Side-chain swaps in a minibinder against the HigA antitoxin

The target is a HigA family addiction module antitoxin from Alphaproteobacteria.

Target sequence: MTKRKPALVSEILIEEFMKPMELTQAALAAAMGVQRKHVNELCNDHRNVTAATALILSRVFGTSPDFWLNVQRRSELWEAMHDPKEQAASSAQNR

Starting binder sequence: SLLMRLIKGAFKFLRQEAQVVAEKIEAGESKNLREDIAEAAMLIYLGRQFYLAMKAEDPAKEAKKLKKEAKKFLRSKGKEKKFDKYMAKVQ

The two are predicted to dock like this:
């Protein structure tokens, strides 16, 4: 675990995938078979990555199936380690 | 270099075609939506493979492989001649 805040899903999606390819949100939404709003929410950190979304992203970009969930998990663990009084996933996660 | 210009040209063409497909979907002009979604996804996937080929151990070998794969896919979509014309101008 890095001592620095790890990149968010939105940051990785934008900086490592969309910007280098000059990929629009519209083109990504089309490739994913989702509305543009869905992609916008991923880019603005207003939507969590589900298993279904992770698989779609992995197929579109050629990443491993675990890549996107691992990005999200690293960020969530960092948040839990640095904010122990918040709603860490202890109660909600195991349902 | 000429190789890098060719790789970037292929990547740019594939990205531009993905945008064309996306605009068709958004305009409600898809005659087969599932096929258009799959086309956009493959165009983006191939474009990314060309982008990654610039950093490969043997960019020429990867680009040759990817060009063959891309032309086969583009032929199946009736876009191979458009690609060949575009690439001829890249030099």
């Amino acid at each position: 675990m890095t001592k620095r805040k790890p990149a968010l899903v939105s940051e990785i999606l934008i900086e490592e995938f969309m910007k280098p390819m000059e990929l629009t949100q519209a083109a990504l939404a089309a490739a994913m078979g989702v509305q543009r709003k869905h992609v916008n929410e991923l880019c603005n950190d207003h939507r969590n990555v589900t298993a279904a979304t992770a698989l779609i992203l992995s197929r579109v970009f050629g990443t491993s199936p675990d890549f996107w969930l691992n990005v999200q998990r690293r960020s969530e663990l960092w948040e839990a380690m640095h904010d122990p009084k918040e709603q860490a996933a202890s109660s909600a996660q195991n349902r | 270099s000429l190789l890098m210009r060719l790789i970037k040209g292929a990547f740019k063409f594939l990205r531009q075609e993905a945008q064309v497909v996306a605009e068709k979907i958004e305009a409600g002009e898809s005659k087969n939506l599932r096929e258009d979604i799959a086309e956009a996804a493959m165009l983006i996937y191939l474009g990314r493979q060309f982008y990654l080929a610039m950093k490969a151990e043997d960019p020429a070998k990867e680009a040759k492989k990817l060009k063959k794969e891309a032309k086969k896919f583009l032929r199946s979509k009736g876009k191979e001649k458009k690609f060949d014309k575009y690439m001829a101008k890249v030099q």

All structures and binding effects described here are computed predictions, not measurements.

The first variant carries I37L and is predicted to be a far worse binder than the template, meaning the best design so far, here the starting sequence. In binder helix 2, I37 rests against target G33, whereas the leucine variant has no reliable bound pose. Glycine exposes its backbone, so the fit may depend on where the opposing side chain branches.

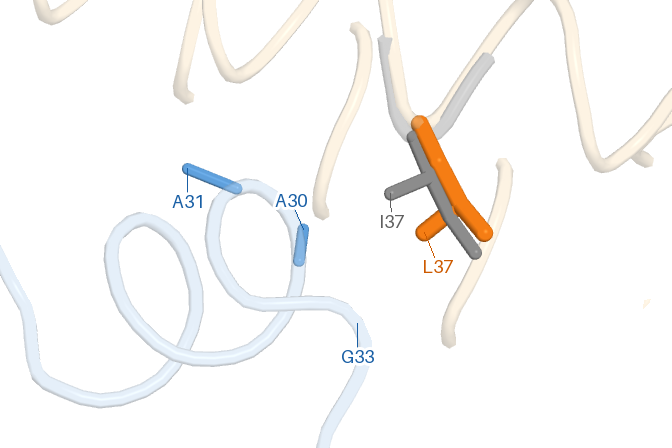
I37L beside target A30, A31 and G33, with the old side chain gray, the new one orange and target residues blue. Each close-up shows one of several predicted models, with close polar atoms joined by dashes; the discussion ignores those that don't recur across predictions.

If the binder acquires A40L, the complex is expected to be about as stable as before. Either residue at this helix 2 position lies against target A30 and A31. Binder R15 gains contacts with target M21 and the P20 backbone, while binder Q19, E26 and I37 lose theirs with target T24, R36 and G33. These changes may offset each other, and the template keeps A40.

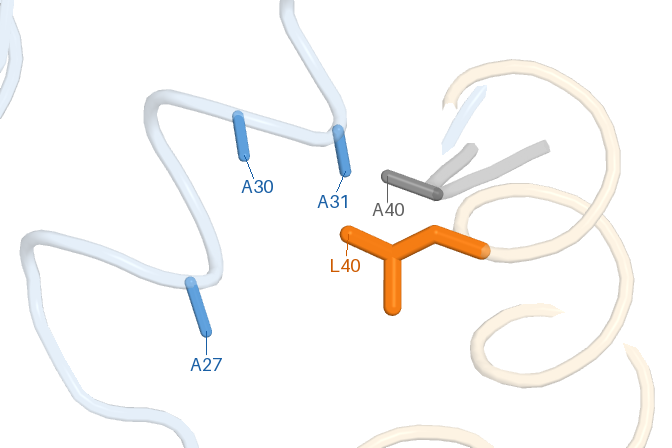
A40L with target A27, A30 and A31.

The R48H variant is modelled to bind far less tightly than the template. From helix 2, R48 lies against target F17, M21 and F61 and hydrogen-bonds to the F61 backbone. Histidine yields no dependable pose, probably because it lacks the reach to do both jobs.

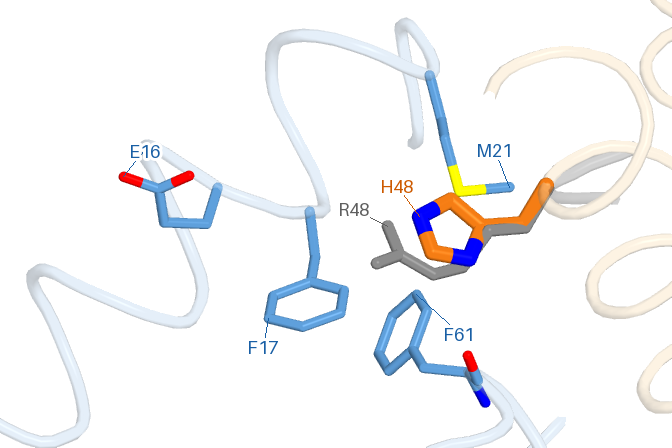
R48H with target E16, F17, M21 and F61.

Relative to the template, F11R makes a much poorer predicted binder. F11, in helix 1, contacts target M21, and with arginine no convincing complex emerges. A charged group is presumably ill suited to covering that nonpolar methionine.

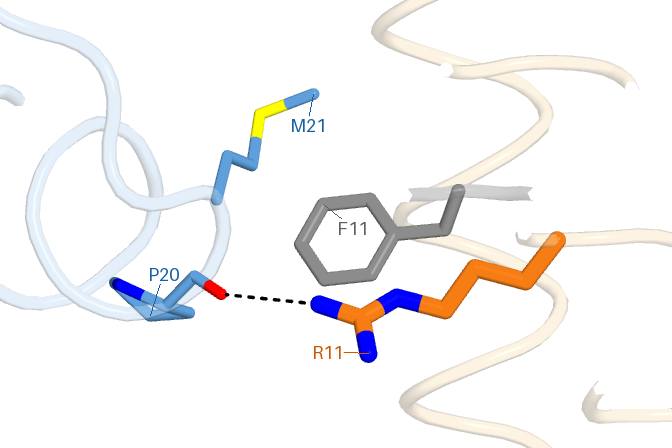
F11R with target P20 and M21.

The R48D variant is expected to bind far less avidly than the template. It cannot be placed reliably on the target. Short and negatively charged, aspartate seems unable to replace either arginine's packing over target F17, M21 and F61 or the hydrogen bond it donates.

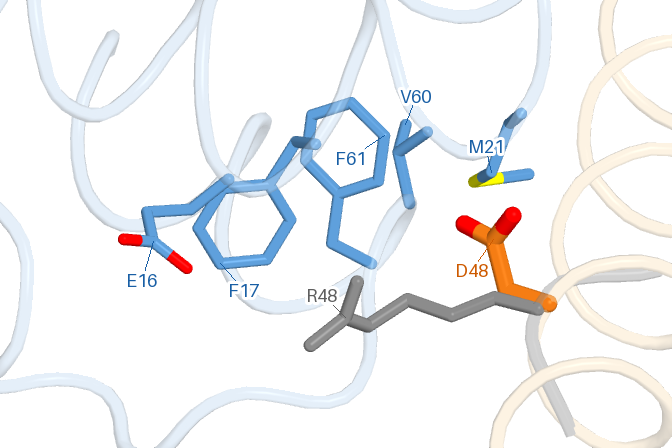
R48D laid onto the template's pose, with target E16, F17, M21, V60 and F61.

In brief, the prediction for A22W is far worse. A22, in helix 1, only grazes target A26, A27 and A30, and tryptophan leaves the pose uncertain. Light contact need not mean spare room, and the large ring may keep the helices apart.

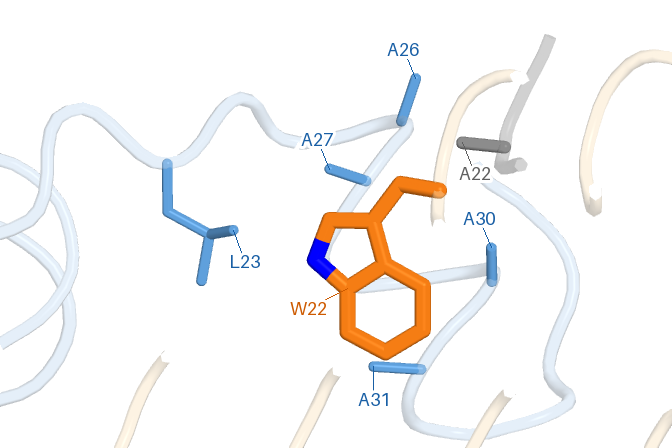
A22W with target L23, A26, A27, A30 and A31.

The R48A variant is predicted to be a much worse binder than the template. Alanine still touches target M21 and F61, but loses F17 and the backbone hydrogen bond. Binder Y45, Q49 and Y51 gain contacts with target V60, F61 and M21, respectively, apparently without compensating. Together with histidine and aspartate, this suggests that the site rewards arginine's combination of length and a hydrogen-bonding tip.

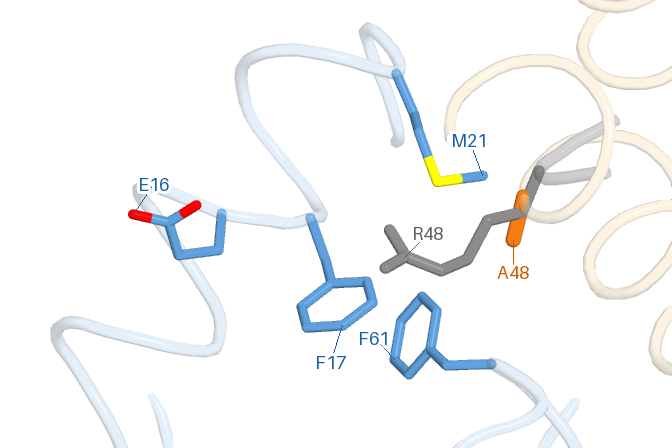
R48A with target E16, F17, M21 and F61.

With Q49R, the modelled complex becomes more stable. Q49, in helix 2, scarcely reaches target F61, and arginine makes no persistent target contact, so the contacts do not explain the gain. This variant becomes the template.

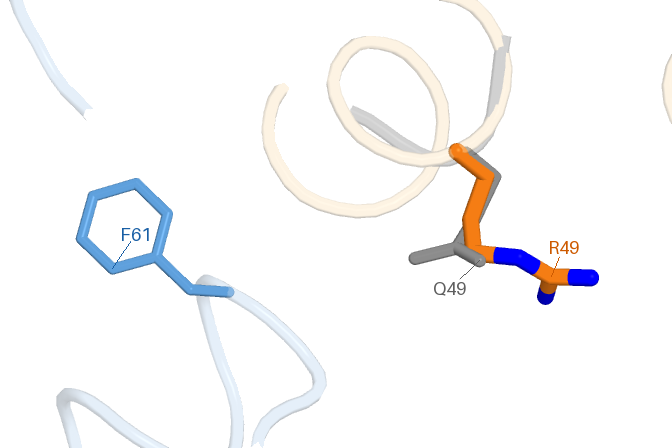
Q49R with target F61.

The I44V variant is computed to bind more tightly than the template. In helix 2, I44 sits against target L23, A27, V60 and F61, and valine keeps this hydrophobic patch while exchanging A27 for A31. Binder Y45 gains target V60 and binder Y51 gains target M21, although binder R48 stops packing against target F61. The smaller side chain may let the helix settle more comfortably. I44V joins Q49R in the template.

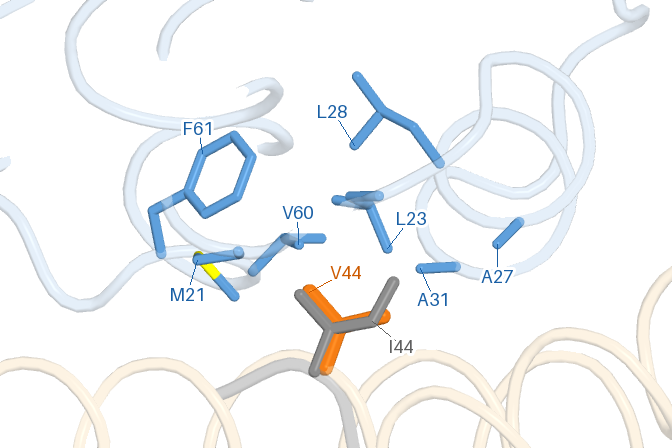
I44V with target M21, L23, A27, L28, A31, V60 and F61.

On this template, A22W makes a far poorer predicted binder. Binder A22 now rests on target A26, while tryptophan again gives no trustworthy pose. The intervening swaps do not appear to have made room for it.

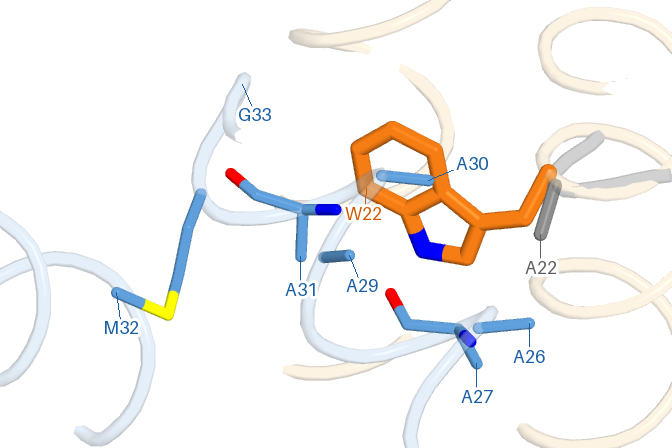
A22W laid onto the template's pose, with target A26, A27 and A29 through G33.

The V44N variant is expected to bind much less avidly than the template. Where valine contacts target L23, A31, V60 and F61, asparagine meets F61 and G62, and the binder adopts a different pose. Burying a polar amide in a patch that accepts isoleucine and valine is probably too costly.

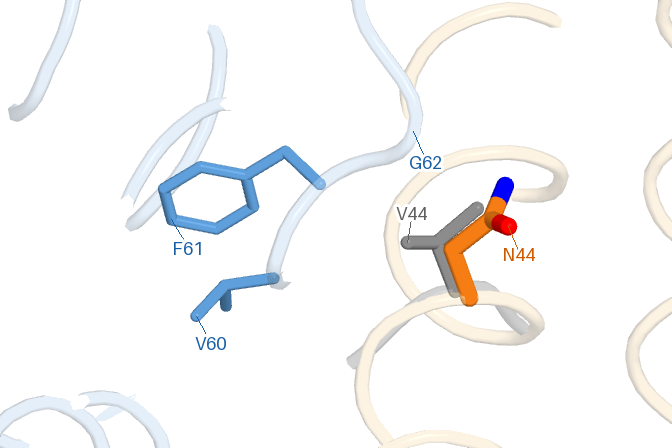
V44N, with the template laid onto the variant's pose, beside target V60, F61 and G62.

For A22V, the computed verdict is far worse. Alanine's contact with target A26 gives way to a complex with no well-defined arrangement. Since valine fares badly as well as tryptophan, even modest added bulk seems excessive here.

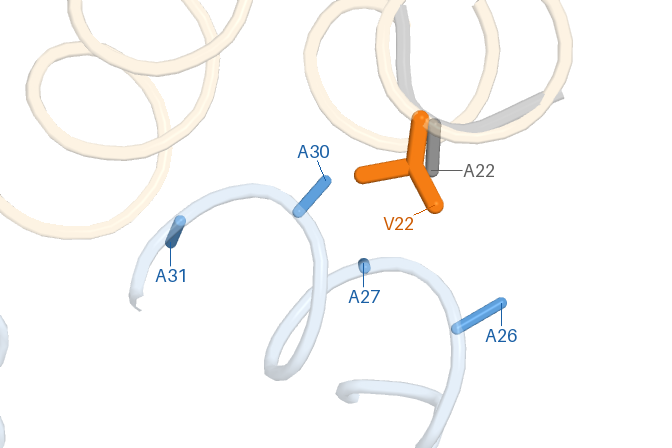
A22V laid onto the template's pose, with target A26, A27, A30 and A31.

The K12H variant is predicted to be about as good a binder as the template. Both residues only brush target E22 from helix 1, which suggests a peripheral position. Binder R48 regains its packing against target F61 without clear benefit, and K12 stays.

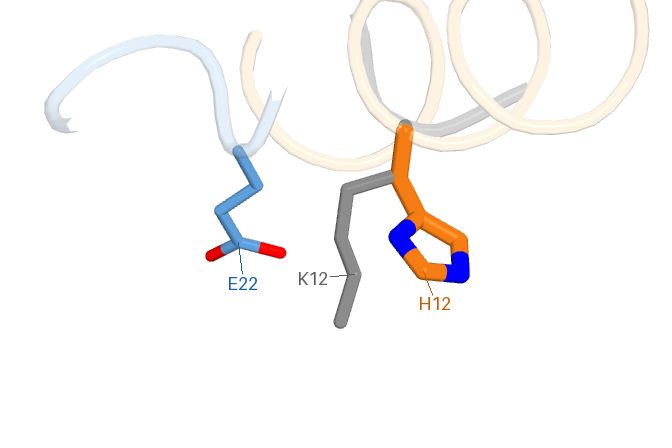
K12H with target E22.

If the binder acquires R15Y, the predicted stability of the complex hardly changes. R15, in helix 1, lies against target E22 and forms a salt bridge with it. Tyrosine instead contacts target M21 and L23, while binder I25 loses target A30. Nonpolar packing may substitute for the charge pair. The template retains R15.

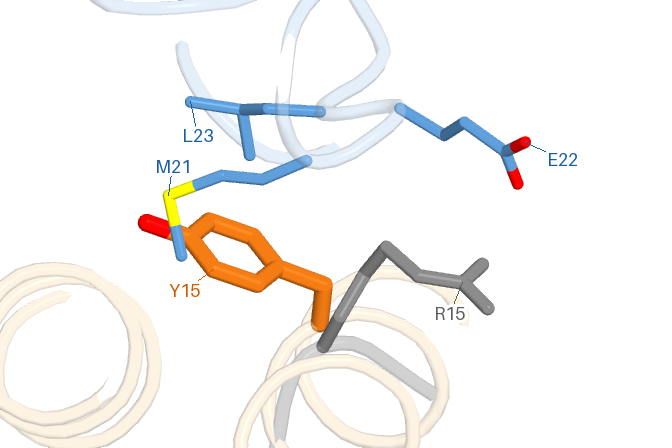
R15Y with target M21, E22 and L23.

The F11M variant is modelled to bind more tightly than the template. Like phenylalanine, methionine covers target M21. Binder R48 recovers its packing against target F61, while binder I25 and Y51 lose target A30 and M21, respectively. A flexible nonpolar chain may fit better than a rigid ring while avoiding the charge that arginine brings. F11M is carried forward.

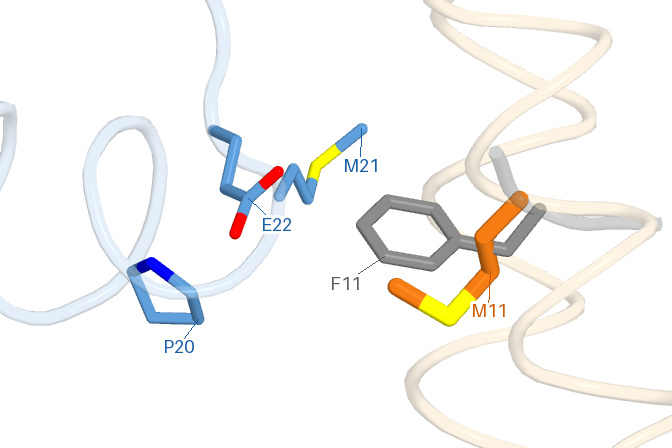
F11M with target P20, M21 and E22.

The R15G variant is expected to bind much as the template does. Arginine's packing against target E22 and L23 disappears along with the salt bridge, and glycine hardly reaches target M21. Binder M11 and K12 pick up target P20 and E22, while binder R48 loses target M21. As with tyrosine, the salt bridge appears dispensable, but the swap is not kept.

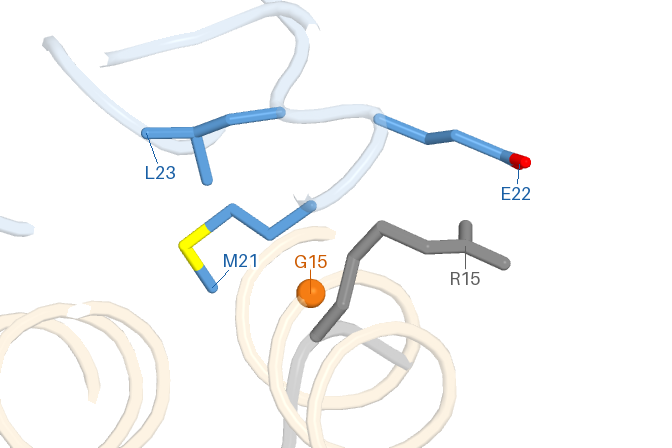
R15G with target M21, E22 and L23.

In a word, the predicted effect of E26Q is neutral. E26, in helix 1, forms a salt bridge with target R36, whereas glutamine only skims target A26 and R36. Binder R48 also loses its packing against target F61. The charge pair may be worth little because water competes for both partners. E26 remains.

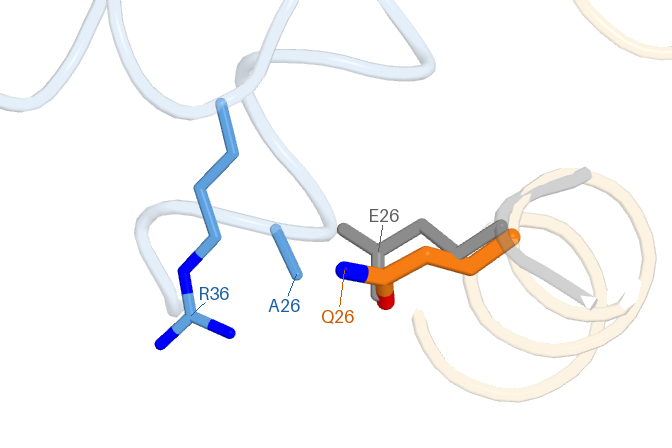
E26Q with target A26 and R36.

The Q19V variant is computed to be roughly as good a binder as the template. Q19, in helix 1, rests against target T24 and hydrogen-bonds to it, while valine makes only glancing contact with target T24 and A27. That hydrogen bond apparently adds little, and the template is unchanged.

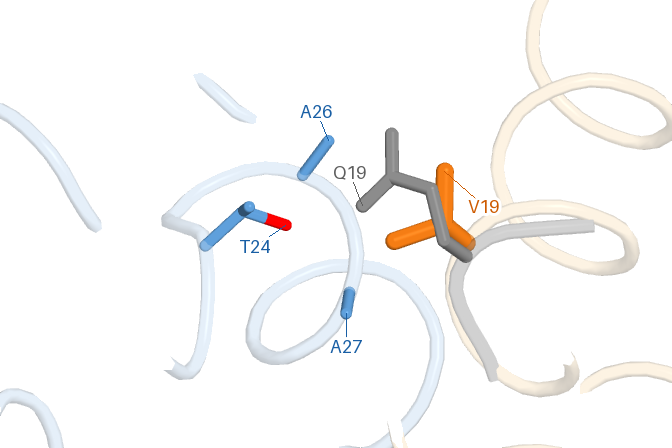
Q19V with target T24, A26 and A27.

The best design overall is F11M+I44V+Q49R, which is predicted to bind far better than the starting binder, with a confidently modelled interface.

Final binder sequence: SLLMRLIKGAMKFLRQEAQVVAEKIEAGESKNLREDIAEAAMLVYLGRRFYLAMKAEDPAKEAKKLKKEAKKFLRSKGKEKKFDKYMAKVQ

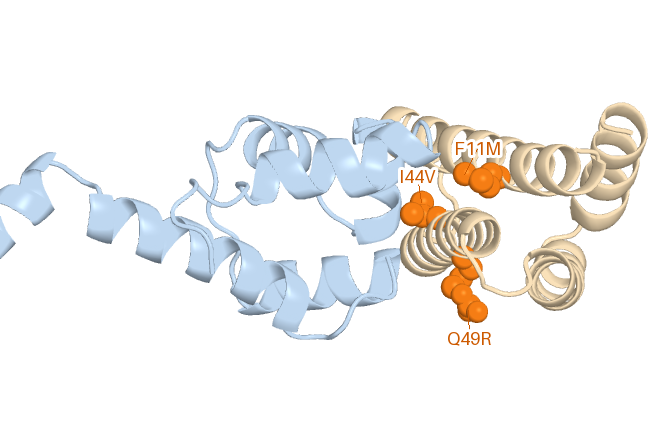
The final complex, with the target pale blue, the binder pale orange and the side chains changed by F11M+I44V+Q49R as orange spheres.

Against this target, the predictions favor a close nonpolar fit centered on binder helix 2. Binder position 44 needs a compact hydrophobic side chain against target L23, A31, V60 and F61, with valine the best of those tried. Binder position 48 needs arginine, which in the final model spans target F17, M21 and F61 and hydrogen-bonds to the backbone of target E16. Binder M11 suits target M21, binder I37 suits target G33, and binder A22 should stay small opposite target A26. Arginine is also favored at binder position 49, for no evident structural reason.

The predictions allow more freedom at binder positions 12, 15, 19, 26 and 40, where the swaps tried singly change little even when a salt bridge or hydrogen bond is lost. They disfavor added bulk at binder position 22, arginine at 11, leucine at 37, a polar amide at 44, and shorter replacements for R48.